A binder for the bacterial AlpA family phage regulatory protein faces a mixed chemical problem. The site sets aliphatic and aromatic side chains among glutamines, charged groups and exposed backbone, so the binder must cover the oily patches while leaving the polar groups with water or a hydrogen-bonding partner.

Target sequence: MNETLVTNQLSGFLRLEQVLQLIPVSKATWWNGCRSGQFPKPYKLAPRVTAWKANDIRQWIERFDSTYPATEI

Starting minibinder, 84 residues: SRAAEFVIRIARDFVEAAERGQLKPLDRMPREEREIIGIYVGILIRNLQRVLAHAPLSPATRAEAERNLRVLQRIYREIMRSLQ

Here is the predicted structure of the unmutated complex.
Amino acid sequence: MNETLVTNQLSGFLRLEQVLQLIPVSKATWWNGCRSGQFPKPYKLAPRVTAWKANDIRQWIERFDSTYPATEI
Amino acid sequence: SRAAEFVIRIARDFVEAAERGQLKPLDRMPREEREIIGIYVGILIRNLQRVLAHAPLSPATRAEAERNLRVLQRIYREIMRSLQ
Repeated sequence: MNETLVTNQLSGFLRLEQVLQLIPVSKATWWNGCRSGQFPKPYKLAPRVTAWKANDIRQWIERFDSTYPATEI
Repeated sequence: SRAAEFVIRIARDFVEAAERGQLKPLDRMPREEREIIGIYVGILIRNLQRVLAHAPLSPATRAEAERNLRVLQRIYREIMRSLQ
């Protein structure tokens, strides 16, 4: 049995405070970026529970390296 | 430019969060989180170095960015050491 997958059913998502531990910006900057598409979109896991997939955060970080073009300076 | 301003802002926010004790200490951070934040900090350092090399910055903004770059580089080394 894959114990990691069963456990990650409860931990495949990051809440806002966990996201800001990895990508420390103000809450306003984060939410504005989510609305504009600059940051990954959240999921509503329950009526008052909003979270981000851990994989989406990792993918965003990796793509951030390739999205800052040298020619924009 | 907007890209340069964005990089400067997120570097400042990171350093301020670290200096204000708002980030979990590395020894309380799971390995997966340390790996993710390490990748992010490495990318942020590269982007900040490019801004410093190419963007027209006021002397005050340049000095601030250079200080934040030094702090980020120390944080990066600590993270990488914790992953060995």

All structures and binding effects here are model predictions, and experiments might show something different. The binder meets the target with its first two helices and the loop between them. Each design is compared with the parent, meaning the best design so far. Target residues are always marked as such, and all others belong to the binder.

## Design 1: L23R

Can arginine replace a leucine in the loop? L23R is predicted to weaken binding, so leucine stays. In the parent, L23 rests against target Q21 and P24. The variant cannot be placed reliably on the target, so one can only infer that a charged side chain is a poorer partner for the nonpolar proline ring.

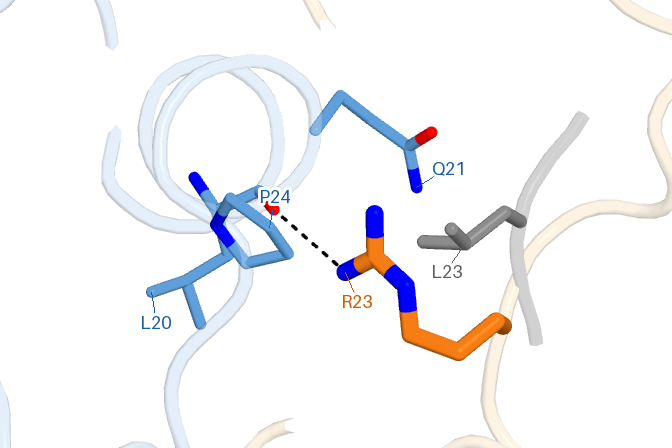
L23R near target L20, Q21 and P24, with the old side chain gray, the new one orange and target residues blue. Throughout, dashed lines are the polar contacts of just the one model drawn; a bond that most other predictions lack is treated as absent in the text.

## Design 2: I43A

What happens when an interface isoleucine in helix 2 shrinks to alanine? I43A is predicted to strengthen binding greatly, and this design becomes the parent. I43 touches target I61, F64 and D65, and alanine keeps the latter two. Elsewhere, F6 gains target Y68 and N47 gains target F64. Removing a side chain that branches close to the backbone may let the helix settle more comfortably.

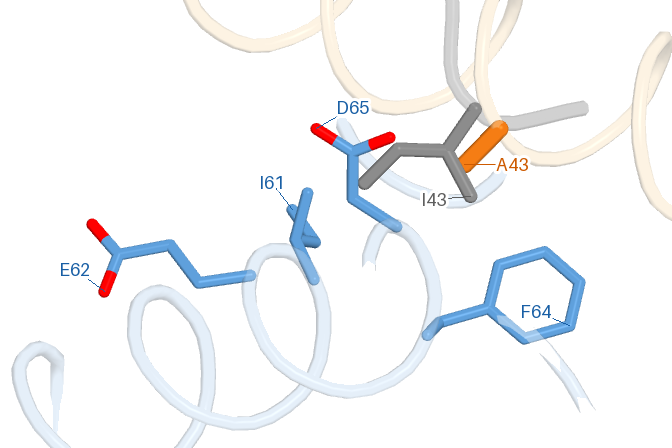
I43A beside target I61, E62, F64 and D65.

## Design 3: F14W and N47S

How does a larger ring in helix 1 combine with a shorter polar residue in helix 2? F14W with N47S underperforms badly in silico and is dropped. The parent's F14 lies against target P24, with a hydrogen bond between their backbones, while N47 bonds to the backbone of target F64 and Y68. No dependable pose emerges for the variant, and this design alone cannot assign blame.

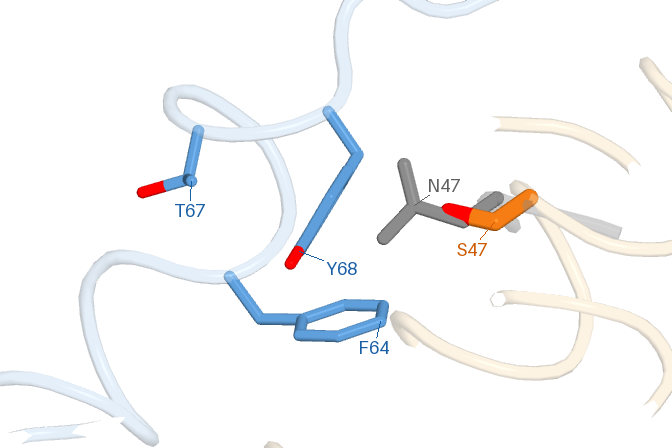
N47S with target F64, T67 and Y68.

## Design 4: K24T

Does it matter whether the loop carries lysine or threonine? K24T is predicted to be advantageous and is carried forward. Both residues only graze target Q21, so the local contacts explain little. Farther away, E33 now meets target L22 and R50 meets target P69, perhaps because a branched, uncharged residue changes how the loop holds helix 2.

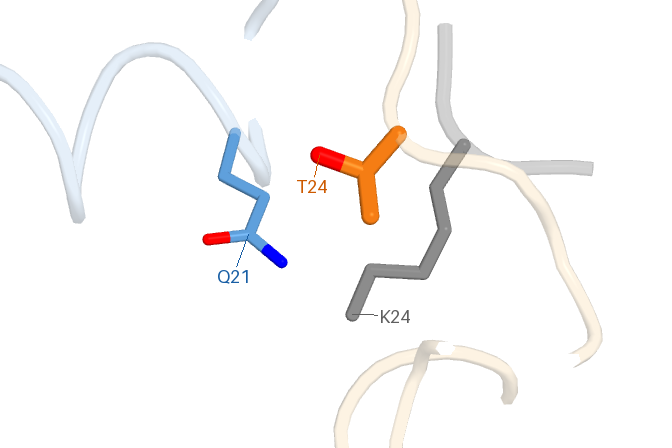
K24T next to target Q21.

## Design 5: S1E and N47R

What follows from adding an acid at the N terminus and a base in helix 2? Together, S1E and N47R are predicted to weaken binding, and neither is kept. Position 1 loses its faint contact with target E72 and I73. R47 retains the asparagine's partners and adds a hydrogen bond to the backbone of target T67, but F6 leaves target W60 and R50 leaves target P69. An added hydrogen bond need not mean a better interface overall.

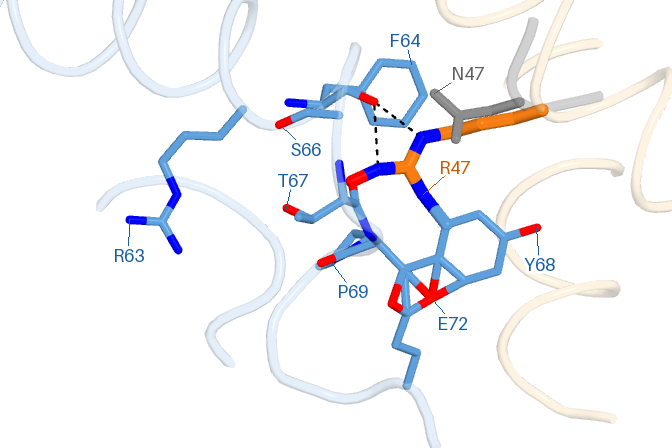
N47R among target residues including F64, T67 and Y68.

## Design 6: D13R and T24P

How does the binder respond to a charge reversal in helix 1 plus a loop proline? D13R with T24P is predicted to be severely damaging, and the parent stands. D13 hydrogen-bonds to target S26 and T29, whereas arginine bonds to the backbone of target P24. The new proline leans on target Q21. The binder also shifts, and F6 loses target Q38, F39 and W60. Either substitution could drive that movement.

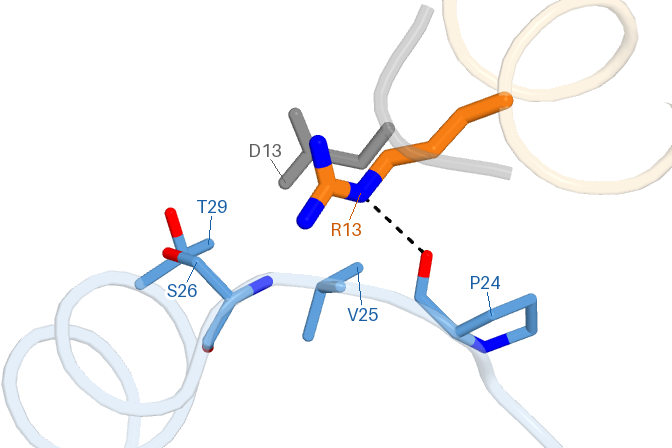
D13R beside target P24, V25, S26 and T29.

## Design 7: I37R

Can a lightly engaged isoleucine in helix 2 give way to arginine? I37R is predicted to weaken binding sharply and is discarded. I37 skims target Q21, L22 and P24. Arginine hydrogen-bonds to target Q21, but E33 loses target L22 and I36 loses target L10. A long, charged side chain plausibly disturbs the packing around it.

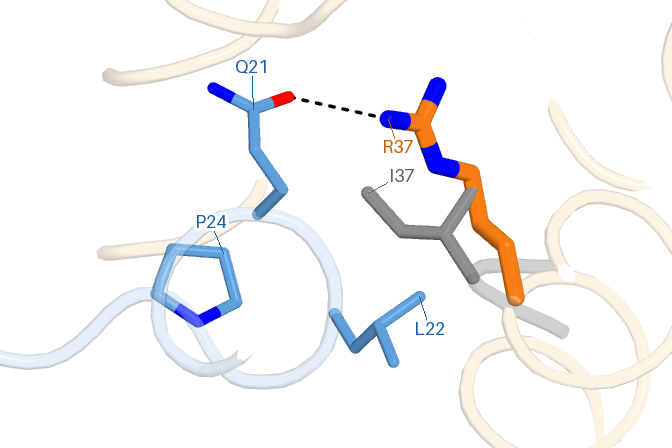
I37R with target Q21, L22 and P24.

## Design 8: I39L

Does moving a side-chain branch matter at position 39 of helix 2? I39L is predicted to be tolerated, with no clear gain, so the parent is unchanged. Isoleucine sits against target V6 and I61, while leucine only brushes the latter. Target R58 gains a salt bridge with E32 and contact with I36, which may compensate.

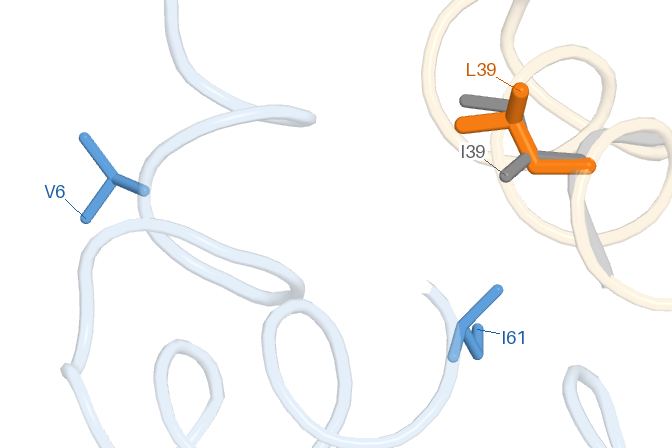
I39L near target V6 and I61.

## Design 9: V7M and I39V

What if one hydrophobic residue lengthens while another shortens? V7M with I39V underperforms by a wide margin in silico, and both are left behind. In helix 1, M7 keeps target Y68 and adds target F64, while V39 keeps target I61 but loses target V6. F6, E32 and I36 also shed contacts. Crowding by methionine and thinner packing by valine are both possible causes.

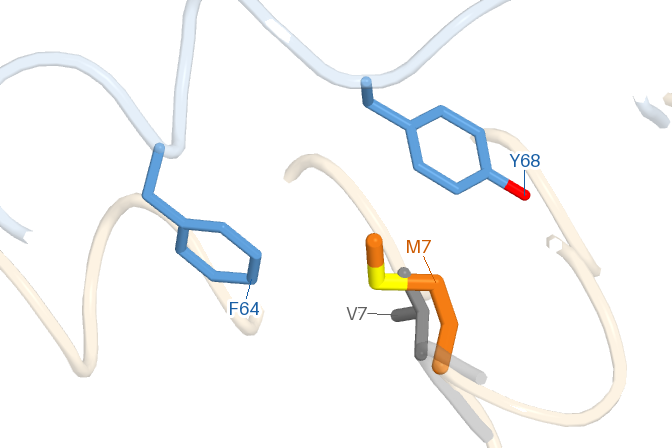
V7M beside target F64 and Y68.

## Design 10: R46Y

Can tyrosine stand in for an arginine in helix 2? R46Y is predicted to be damaging, so arginine remains. R46 forms a salt bridge with target D65, which tyrosine hardly reaches. Losing that charge pair is the likely cost, and a new contact between R50 and target A70 apparently does not repay it.

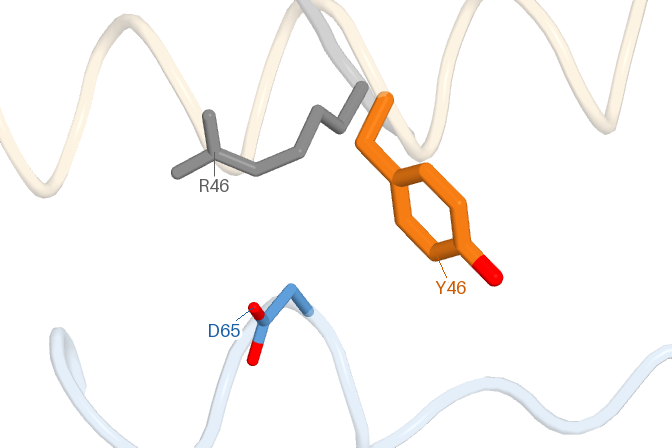
R46Y next to target D65.

## Design 11: I10L and I39L

What comes of exchanging isoleucine for leucine in both helices? I10L with I39L outperforms the parent in silico and takes its place. L10 keeps target F64 but releases target V25, and L39 keeps target I61 but releases target V6. The binder repositions, bringing V7 onto target F64 and A17 onto target P24, while D13 loses target V25 and the backbone of target S26.

Since I39L alone makes little difference to the same parent, the gain probably comes from I10L, by itself or in concert with L39.

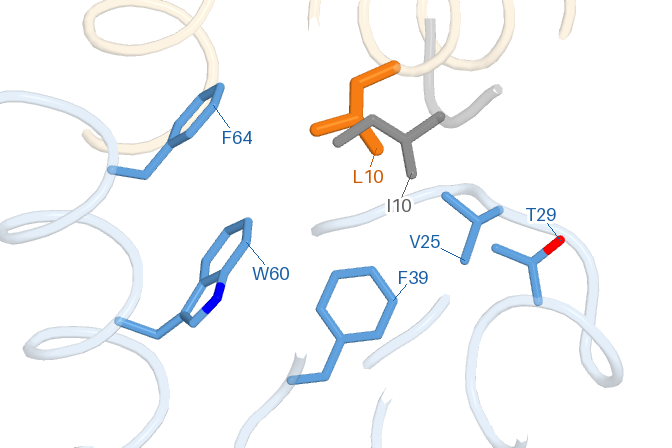
I10L among target V25, T29, F39, W60 and F64.

## Design 12: A3E and E33A

What is the effect of adding a glutamate to helix 1 and removing one from helix 2? A3E with E33A is predicted to weaken binding and is not adopted. Position 3 contacts target Y68 either way. Alanine at 33 gives up hydrogen bonds to target Q9 and Q18 and only grazes target L10 and L22, while the loop loses contacts with target Q21. The missing bonds make E33A a suspect, though it is not tested alone.

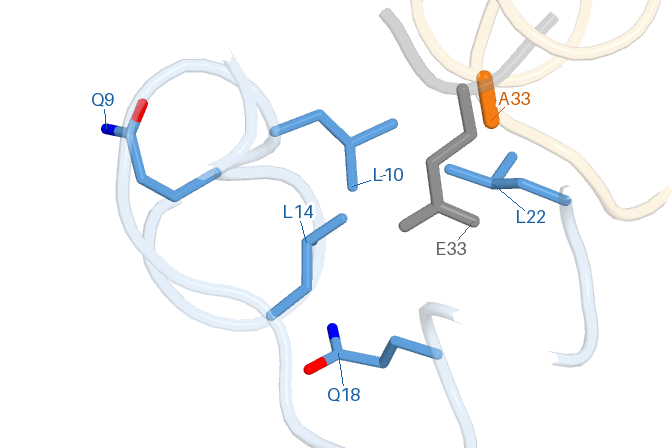
E33A with target Q9, L10, L14, Q18 and L22.

## Design 13: T24I

Does the loop threonine need its hydroxyl? T24I performs about level with the parent in silico, and threonine stays. Isoleucine trades the side-chain hydrogen bond to target Q21 for packing and preserves the bond made by the binder's backbone. That backbone bond, or the branched shape both residues share, may matter more than the hydroxyl.

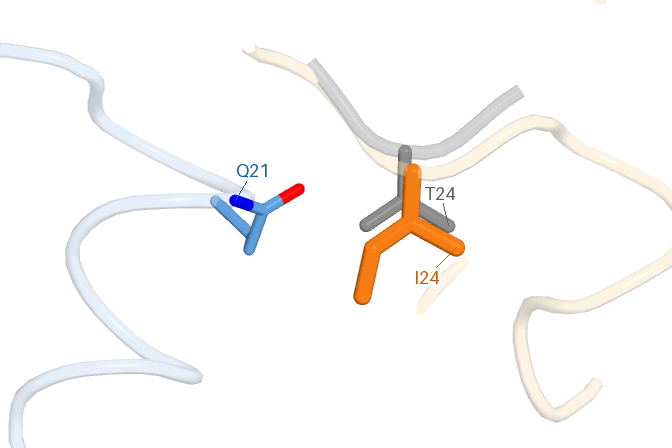
T24I beside target Q21.

## Design 14: N47S

What does serine at position 47 do on its own? N47S is predicted to leave binding essentially unchanged and is not carried forward. Asparagine bonds to the backbone of target F64, whereas serine bonds to that of target Y68 and still touches target F64. This points to F14W as the likelier problem in design 3, although the parent has changed since then.

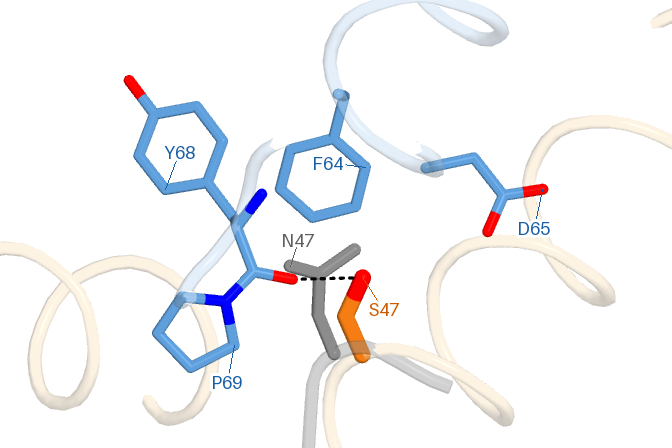
N47S near target F64, D65, Y68 and P69.

## Design 15: A4V

How does extra bulk fare near the start of helix 1? A4V is predicted to be tolerated without clear benefit, so alanine remains. A4 lightly touches target Y68, and valine makes similarly faint contact with target P69 and I73. F6 gains target W60 while R50 and V51 lose packing against target Y68, changes that may cancel.

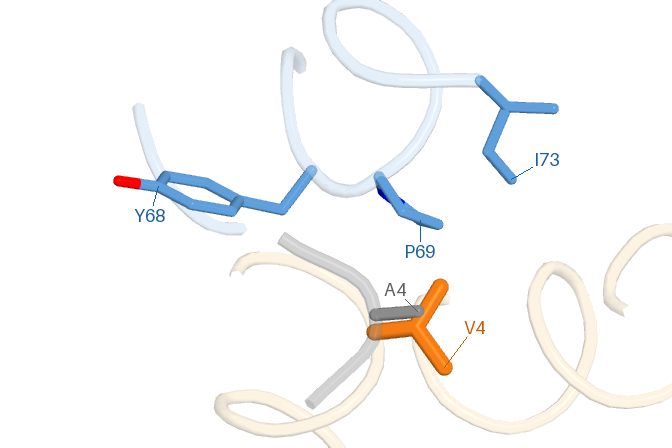
A4V with target Y68, P69 and I73.

## Design 16: A43L

Is there room for leucine at position 43? A43L roughly matches the parent in silico, and alanine is retained. Leucine contacts target I61 and F64, where alanine contacts target F64 and D65. Y40 and L44 lose target F64, but N47 and R50 pick up target D65. Leucine is as large as isoleucine, so design 2 may reflect branching more than volume, with the caveat that the parents differ.

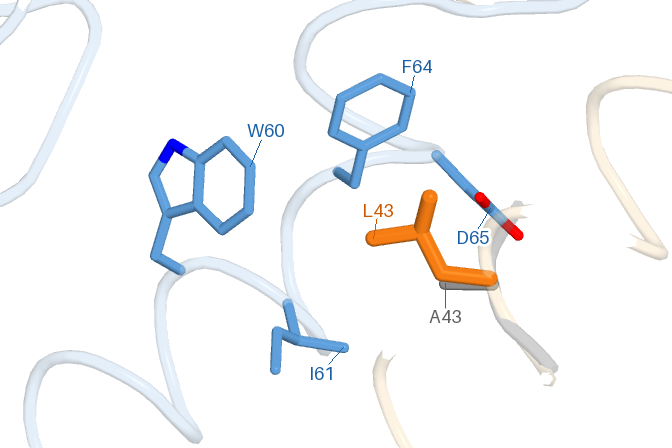
A43L beside target W60, I61, F64 and D65.

## Design 17: E32W and I36Y

What do two aromatic residues do early in helix 2? E32W with I36Y is predicted to be about neutral, leaving the parent in place. W32 exchanges a salt bridge with target R58 for packing against target L14 and L22. Y36 keeps target L22 and R58 and adds target A54, including a hydrogen bond to its backbone. The new packing may balance the lost charge pair and E33's lost contacts with target Q18 and L22.

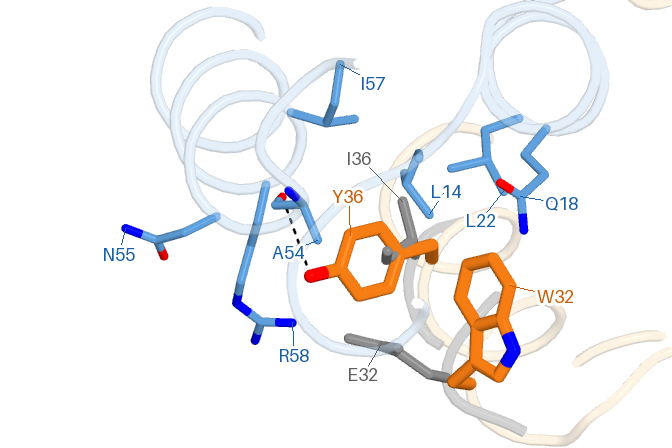
E32W and I36Y among target residues including L14, L22, A54 and R58.

## Design 18: R2L

Does the positive charge at the start of helix 1 matter? R2L has little effect on predicted binding and is not kept. Neither residue makes lasting contact with the target, which fits a position outside the interface.

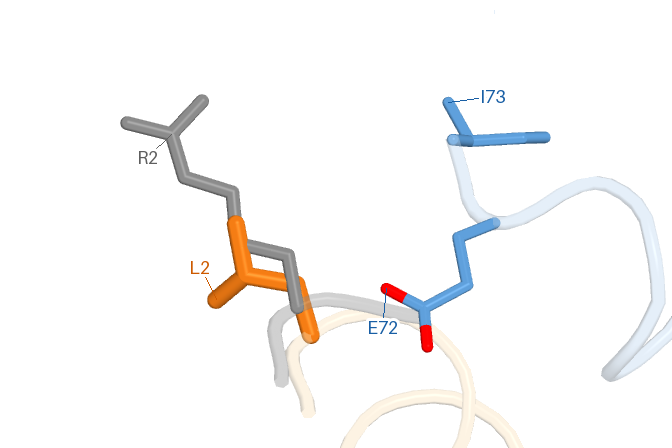
R2L with target E72 and I73.

## Design 19: H54N

What happens when asparagine replaces a histidine late in helix 2? H54N ranks alongside the parent in silico and does not replace it. Neither side chain engages the target consistently, so there seems to be little to gain or lose.

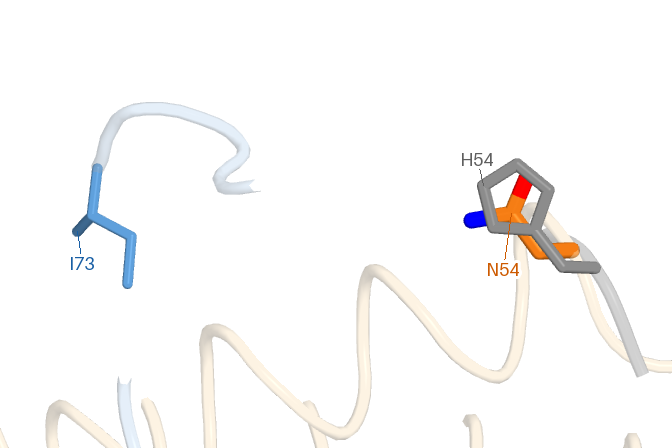
H54N with target I73.

## The overall best design

Design 11 is the best of the series, carrying I10L, K24T, I39L and I43A. It far outperforms the starting design in silico, and its interface is predicted with confidence.

Final sequence: SRAAEFVIRLARDFVEAAERGQLTPLDRMPREEREIIGLYVGALIRNLQRVLAHAPLSPATRAEAERNLRVLQRIYREIMRSLQ

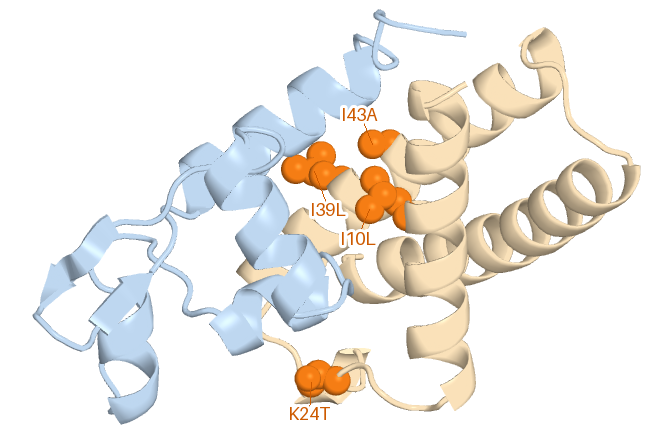
The final complex, with the target pale blue, the binder pale orange and side chains that differ from the start shown as orange spheres.

## What this target wants from a binder

The predictions favor hydrophobic cover around target F64, supplied by F6, V7, L10, Y40, A43 and L44. Y40 also reaches target I23, W60 and I61, while A3, V7, R50 and V51 cover target Y68. Shape appears to count: alanine is strongly preferred to isoleucine at 43, where leucine is also tolerated, and leucine is favored at 10 when paired with L39.

Around target Q21, L22 and P24, the models favor nonpolar F14, L23 and I37, with threonine or isoleucine at 24. Polar groups elsewhere have matching partners: R46 for target D65, asparagine or serine at 47 for the target backbone, and probably E33 for target Q9 and Q18. Positions 2, 4 and 54 accept the substitutions tried, as do 32 and 36 when made aromatic together.

The predictions argue against arginine at 23 or 37 and tyrosine at 46. They also disfavor F14W with N47S, D13R with T24P, V7M with I39V, S1E with N47R, and A3E with E33A, though the share of each substitution in those pairs remains uncertain.